# Shaping a minibinder against a PqqD family protein

The surface this binder covers has two parts: a group of β-strands with an edge open to backbone pairing, and a neighbouring helical patch of aromatic and aliphatic side chains. It belongs to a PqqD family protein from Bacteroidota, possibly one domain of a longer chain.

Target sequence: MKLNPKYKLQDVAGEKMVVVHNAEGMDLSKVIVLNSTAEVLWKALEDKEFTPETVAGLLVEKYELKKEKALCDAKSWIKSLYKAGLIEM

Starting binder, 92 residues: MSIYDKLEEFLKKFLSEEKAKEVVKELKKLEKEVPSAAIFVMPFDRGVPVPGKGGKILYIILYYDENNRLKARVIVKDEKTGESITEDFSDN

This is the structural model for those sequences.
């Protein structure tokens, strides 16, 4: 899977966000605001194929999480981004 | 006065009354998708971008603070200059 390449992380007054367009234009689009962890993951995974294990590896490395916890969190993160339309399978 | 009443009043400075009401209706739906502050790995905070009068764009962000109280942040960006102002809103 990969992050949808049509969406870019932008900085608006210090907020790190992705604007998700609907079919009818920006009037009804959504803004997904990324916390510091989500920003780190987004930048590391941009333009790359990845798996849940890829994300879990980043979480272990950067936050010293146990491997089982990191995989659970990675799956939750991926599910959240998929639901928001930010992931290409 | 609710956070949504305050938002609607502020949005009328940049949008028609009809559009301001439509945006508030959408924000009420979006509130159901705003995660609590305790969630570590979710993308937090949800919002909408709204084009406004005079070359402005409004980024309206809903979030929960540390006390699990609903808040809003509106960033009004001038598309010509890149300058922005930020207004914060809460229930009372």
């Amino acid at each position: 899977m990969k992050l949808n390449p049509k969406y870019k992380l932008q900085d608006v007054a210090g907020e790190k966000m992705v604007v998700v367009h609907n079919a009818e234009g920006m009037d009804l689009s959504k803004v997904i605001v990324l916390n510091s962890t989500a920003e780190v993951l987004w930048k590391a995974l941009e333009d790359k194929e990845f798996t849940p294990e890829t994300v879990a590896g980043l979480l272990v490395e950067k936050y010293e999480l146990k491997k089982e916890k990191a995989l659970c969190d990675a799956k939750s993160w991926i599910k959240s981004l998929y639901k928001a339309g930010l992931i290409e399978m | 006065m609710s956070i949504y009443d305050k938002l609607e009043e502020f949005l009328k400075k940049f949008l028609s009354e009809e559009k301001a009401k439509e945006v508030v209706k959408e924000l009420k739906k979006l509130e159901k998708e705003v995660p609590s502050a305790a969630i570590f790995v979710m993308p937090f905070d949800r919002g909408v971008p709204v084009p406004g009068k005079g070359g402005k764009i409004l980024y309206i962000i809903l979030y929960y603070d540390e006390n699990n109280r609903l808040k809003a942040r509106v960033i009004v960006k001038d598309e010509k200059t890149g300058e922005s102002i930020t207004e914060d809103f809460s229930d009372n």

All structures and binding outcomes here are computed predictions, not measurements. Each variant is made from the best design so far, called the reference. Edited residues always belong to the binder.

## 1. Gly47 and Tyr59

We start with phenylalanine in place of Gly47, whose first-strand backbone pairs with target Val31, and methionine in place of Tyr59, which lies against target Val12 and Met17 from the second strand. Carrying both, the binder is predicted to bind worse than the reference. No reliable pose emerges, so crowding at the strand and lost aromatic packing both remain possible causes.

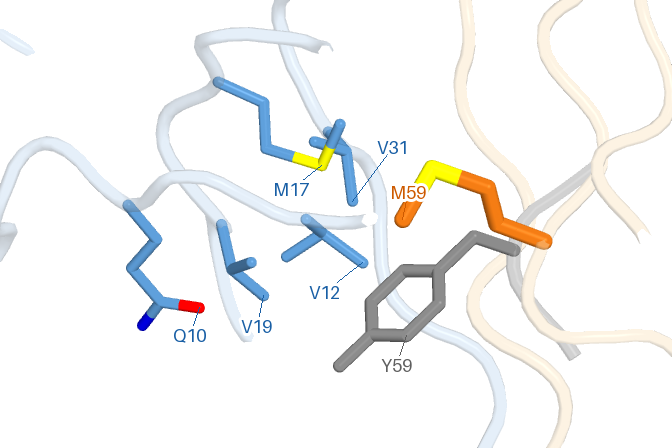
Methionine in place of Tyr59 near target Val12 and Met17, with the old side chain gray, the new orange and target residues blue. Throughout, dashed lines are the polar contacts of just the one model drawn; the text follows the consensus of the predictions, so the two can differ.

## 2. Ile39 and Gly47

Next comes histidine in place of Ile39, a loop residue grazing target Asn35, with methionine in place of Gly47, the partner of target Val31. Introduce these and predicted binding declines. The binder's placement is again uncertain, which casts suspicion on the shared loss of glycine.

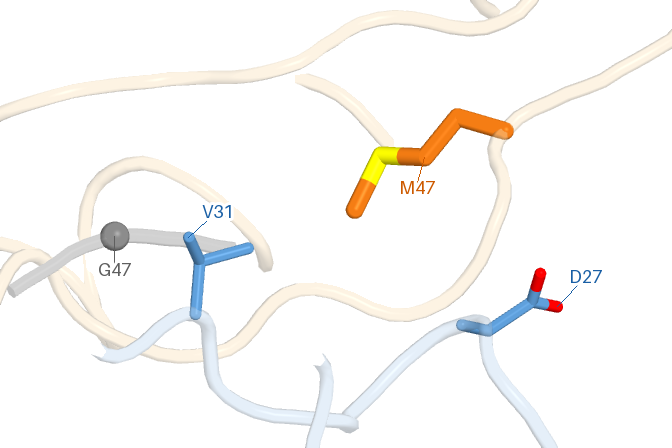
Methionine in place of Gly47, overlaid on the earlier pose near target Asp27 and Val31.

## 3. Ile39

With glutamate in place of Ile39, which only skims target Asn35, engagement is expected to be enhanced. The glutamate just reaches target Lys69, so charge attraction may help, although so faint a contact explains little. This variant becomes the reference.

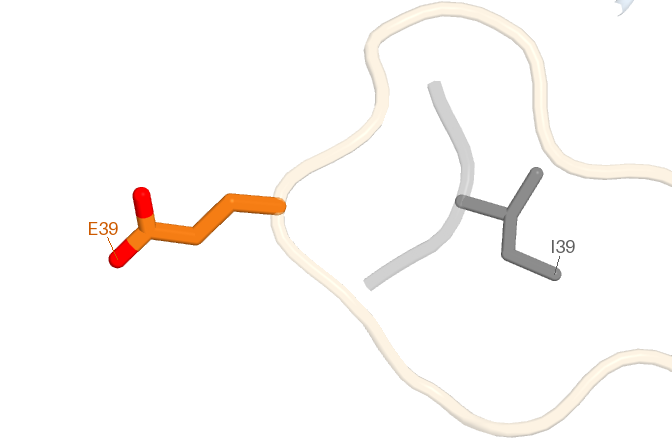
Glutamate in place of Ile39, with the old binder overlaid on the new pose and no target residue close enough to draw.

## 4. Asp45, Val50 and Arg73

Proline goes in place of Asp45, which pairs backbones with target Val33; isoleucine in place of Val50, which brushes target Leu28; and leucine in place of Arg73, which forms a salt bridge with target Glu15. Predicted affinity worsens sharply, and no dependable pose remains. Proline lacks an amide hydrogen and leucine a charge, so both strand pairing and the bridge may suffer.

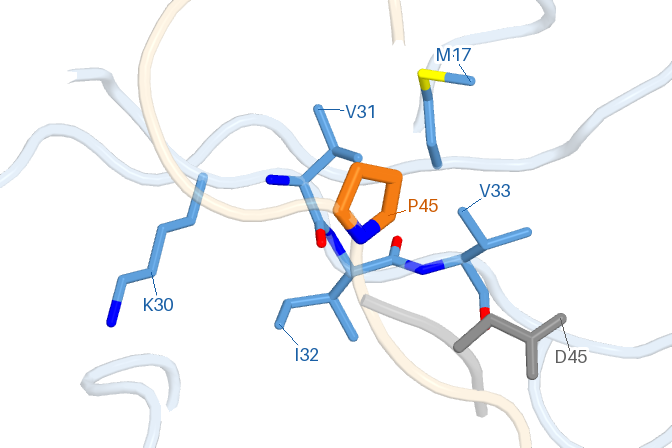
Proline in place of Asp45, overlaid on the earlier pose beside target Ile32 and Val33.

## 5. Glu33 and Asp45

Serine goes in place of Glu33, a second-helix residue bridging to target Lys30, and glutamate in place of Asp45, opposite target Val33. In the model, the pair appears to impair binding. Ser33 holds no stable contact, Glu45 only grazes target Val31 and Ile32, and binder Leu30 leaves target Lys30. Helix and strand both seem to loosen.

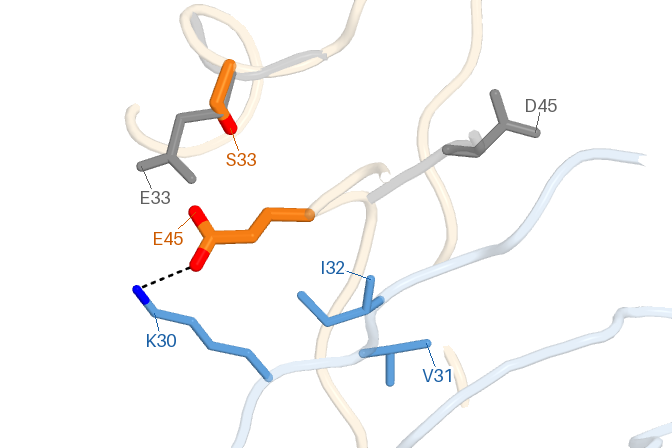
Glutamate in place of Asp45 and serine in place of Glu33 near target Lys30, Val31 and Ile32, with the old binder overlaid on the new pose.

## 6. Glu26 and Ile61

Aspartate goes in place of Glu26, which rests on target Leu28 near the similarly charged target Asp27, and methionine in place of Ile61, which contacts target Val33. With these edits, the binder is predicted to bind far worse. No trustworthy pose shows why such conservative changes cost so much.

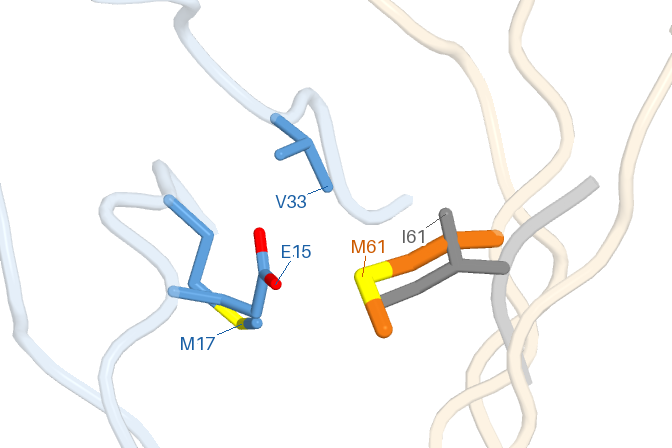
Methionine in place of Ile61 near target Glu15, Met17 and Val33.

## 7. Leu30, Met42 and Ile75

This variant has glycine in place of Leu30, which leans on target Lys30; isoleucine in place of Met42, a loop residue among target Thr37, Leu41, Leu59, Asp73 and Trp77; and glutamate in place of Ile75, which covers target Val12, Ala13 and Glu15. Make these edits and you get a steep decline in computed binding, with the pose unresolved. Glycine may weaken the helix, and the glutamate may repel target Glu15.

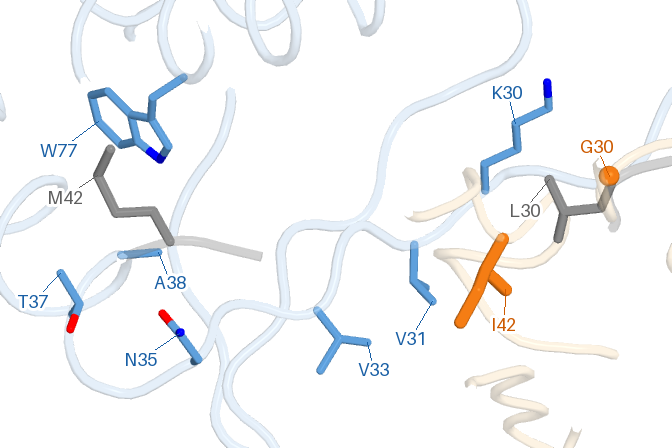
Isoleucine in place of Met42 and glycine in place of Leu30, overlaid on the earlier pose near target Lys30, Thr37 and Trp77.

## 8. Phe40 and Phe44

Tyrosine goes in place of both Phe40, currently against target Ser76, and Phe44, against target Ile32 and Ser80. If the binder takes both, the model expects impaired engagement. Tyr40 meets target Tyr63 and Leu65 and hydrogen-bonds to target Asp73, while Tyr44 adds target Val33 and Leu81. These contacts do not explain the decline, though burying hydroxyls could carry a cost.

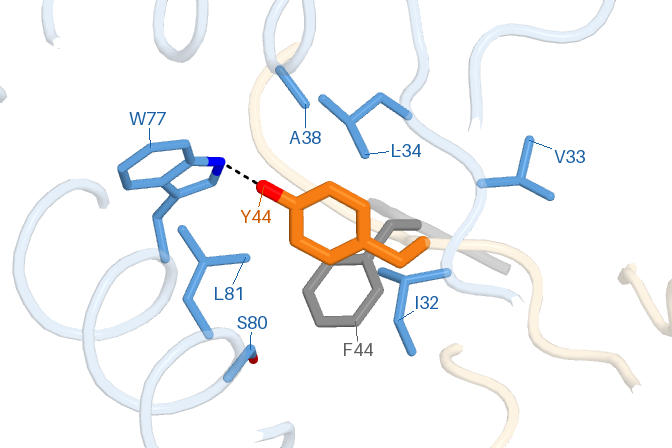
Tyrosine in place of Phe44 among target Ile32, Val33, Ser80 and Leu81.

## 9. Leu30

The single edit is arginine in place of Leu30, which sits against target Lys30. Modelled affinity worsens. The arginine hydrogen-bonds to the backbone of target Ser29, but the binder shifts: its Glu33 loses target Lys30, its Met42 loses target Trp77, and its Asp45 unpairs from target Val33. A positive charge beside a lysine may drive that move.

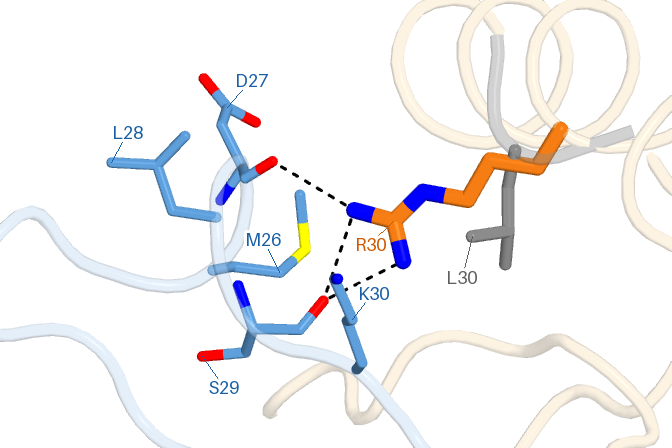
Arginine in place of Leu30 near target Ser29 and Lys30.

## 10. Gly47 and Ile61

Leucine goes in place of Gly47, paired with target Val31, and valine in place of Ile61, resting on target Val33. Together they appear to impair predicted binding severely. There is no credible pose to inspect, but leucine may obstruct strand pairing while the shorter valine weakens nearby packing.

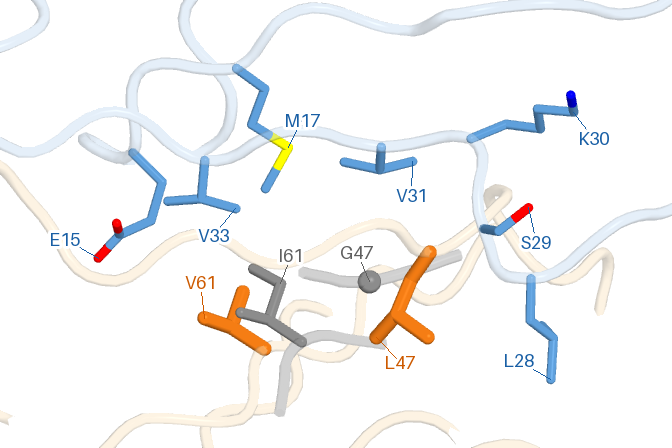
Leucine in place of Gly47 and valine in place of Ile61 near target Val31 and Val33.

## 11. Gly47, Val48 and Ile75

Here we have alanine in place of Gly47, opposite target Val31; serine in place of Val48, on target Leu28; and phenylalanine in place of Ile75, over target Val12, Ala13 and Glu15. Carrying all three, the binder is expected to bind far worse, and it cannot be placed reliably. Even a methyl group may be too much at position 47, although the other edits could be responsible.

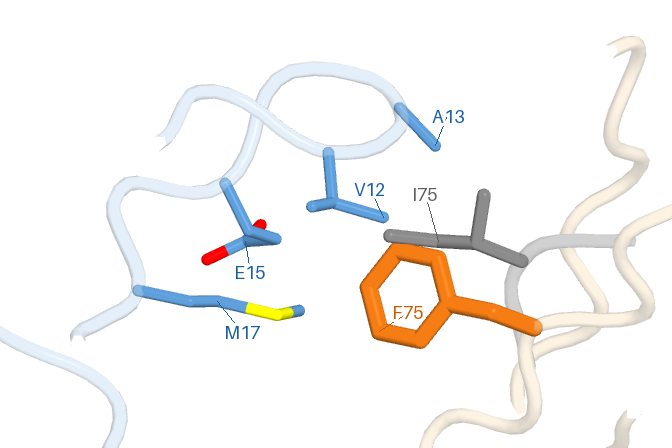
Phenylalanine in place of Ile75 near target Val12, Ala13 and Glu15.

## 12. Asp45 and Pro49

Alanine goes in place of both Asp45, paired with target Val33, and Pro49, which lies across target Ser29, Lys30 and Val31. Introduce these and the result is a large improvement in predicted binding.

Ala45 keeps the pairing and packing, and Ala49 gains a backbone hydrogen bond with target Ser29. Binder Lys19 now forms a salt bridge with target Asp27, which binder Pro51 also touches, while binder Glu33 loses its bridge to target Lys30. Removing proline supplies an amide hydrogen and plausibly extends the pairing, though neither edit is tested alone. Both carry forward.

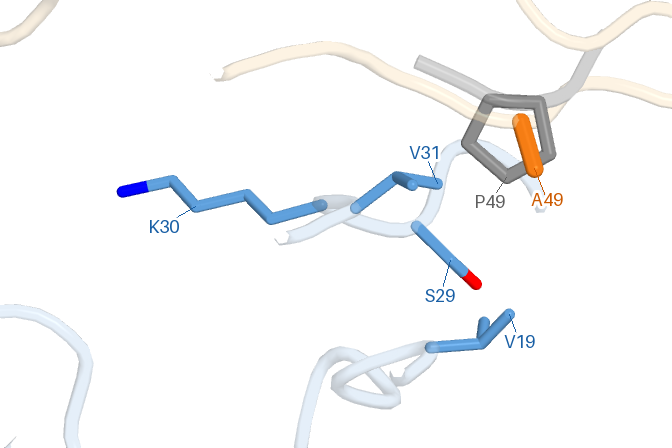
Alanine in place of Pro49 beside target Ser29, Lys30 and Val31.

## 13. Glu22, Met42 and Phe44

Arginine goes in place of Glu22, which skims target Met26; glycine in place of Met42, now only brushing target Asn35 and Trp77; and arginine in place of Phe44, now on target Leu34. If the binder adopts all three, engagement is predicted to be enhanced.

Gly42 bonds backbone to backbone with target Asn35. Arg44 pairs with target Val33 and forms a salt bridge with target Glu15, while Arg22 finds no lasting partner. Binder Val41 also gains target Ala38 and Leu41, suggesting that the loop seats more closely. All three edits join the reference.

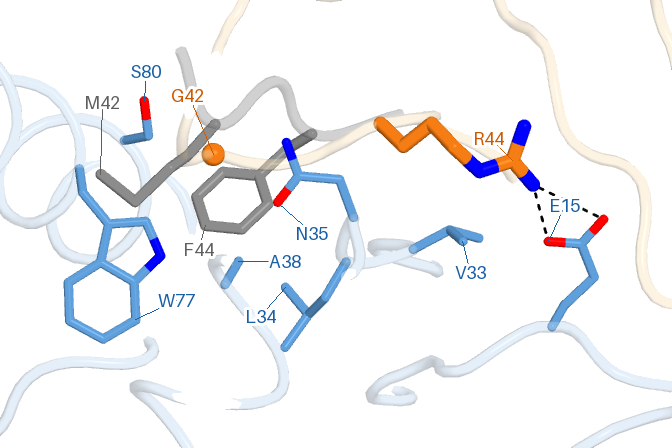
Arginine in place of Phe44 and glycine in place of Met42 near target Glu15, Val33 and Asn35.

## 14. Ser84

Threonine goes in place of Ser84, a fourth-strand residue just reaching target Ala13. Computed affinity is roughly maintained. Threonine rests more fully on that alanine, but the contact is probably too peripheral to matter, and the reference keeps serine.

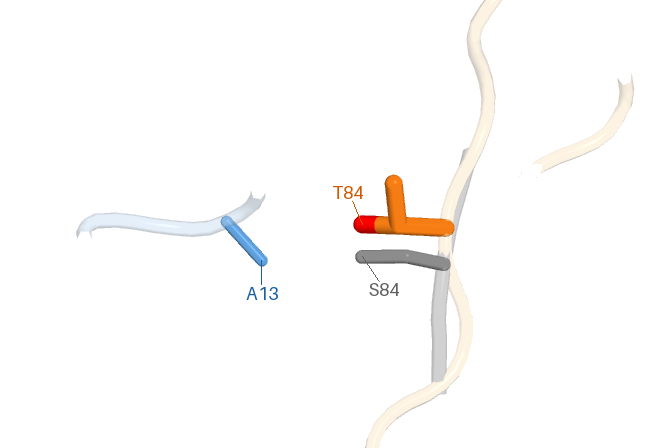
Threonine in place of Ser84 beside target Ala13.

## 15. Phe40, Val41 and Gly42

Methionine goes in place of Phe40, which covers target Thr37, Tyr63 and Leu65; isoleucine in place of Val41, nestled among target Thr37, Ala38, Leu41, Asp73 and Trp77; and arginine in place of Gly42, bonded to target Asn35. The combination appears to impair modelled binding.

Met40 keeps only target Tyr63 as a packing partner, and Ile41 trades target Ala38 and Leu41 for Leu59. Arg42 hydrogen-bonds to target Ser76 but loses the backbone pairing with target Asn35, and binder Glu26 leaves target Leu28. The loop probably fits less snugly.

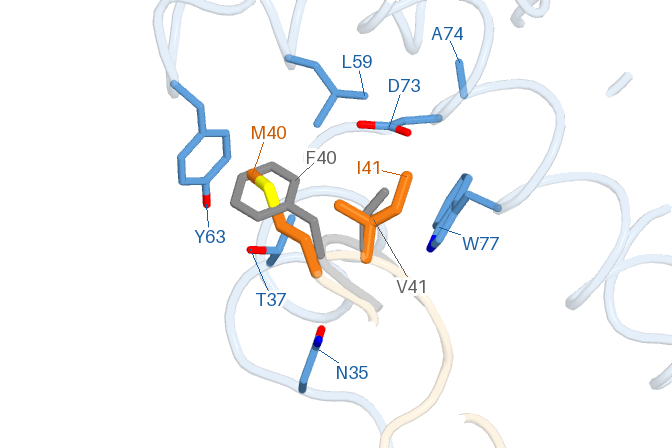
Isoleucine in place of Val41 and methionine in place of Phe40 near target Thr37, Tyr63 and Trp77.

## 16. Gly42 and Tyr59

Arginine goes in place of Gly42, paired with target Asn35, and proline in place of Tyr59, on target Val12 and Met17. So edited, the binder is predicted to bind worse than the reference.

Arg42 keeps a hydrogen bond to target Asn35 without the backbone pairing, and Pro59 retains only target Met17. Binder Phe40 gains target Asp73, but binder Val41 loses target Thr37, Ala38 and Leu41. Arginine may unseat the loop, and proline may distort its strand.

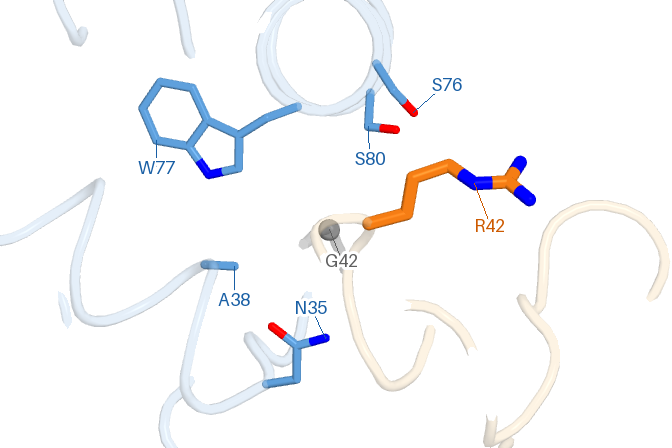
Arginine in place of Gly42 near target Asn35, Ser76 and Trp77.

## What this target wants

The best design is variant 13, predicted to bind far better than the start. It carries Arg22, Glu39, Gly42, Arg44, Ala45 and Ala49.

Final sequence: MSIYDKLEEFLKKFLSEEKAKRVVKELKKLEKEVPSAAEFVGPRARGVAVPGKGGKILYIILYYDENNRLKARVIVKDEKTGESITEDFSDN

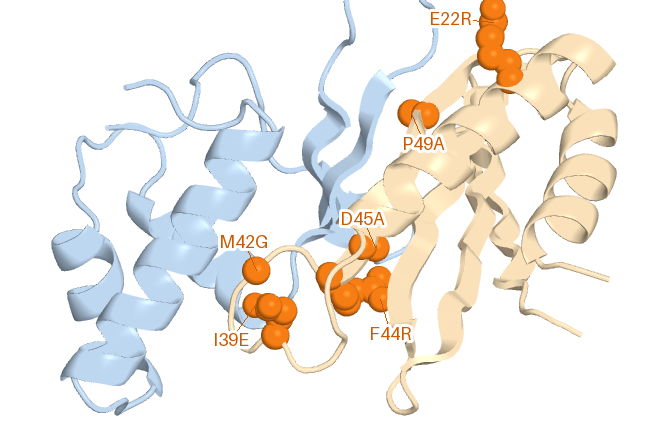
The final complex, with the target pale blue, the binder pale orange and side chains that differ from the start as orange spheres.

The predictions favour a binder that pairs its backbone along the target from Ser29 to Asn35, using small residues: glycine at binder positions 42 and 47, and alanine at 45 and 49. Hydrophobic side chains flank this pairing. Binder Phe40 and Val41 cover the helical patch, while binder Tyr59, Ile61 and Ile75 cover the strand face around target Val12, Met17 and Val33. Complementary charges complete the interface, with binder Arg44 and Arg73 at target Glu15 and binder Lys19 at target Asp27. Glutamate is also preferred to isoleucine at binder position 39.

On the binder, the predictions argue against replacing Gly47, placing proline at 45 or 59, and placing arginine at 30 or 42. Of these warnings, only the one at position 30 rests on an isolated edit; the others are inferred from combinations.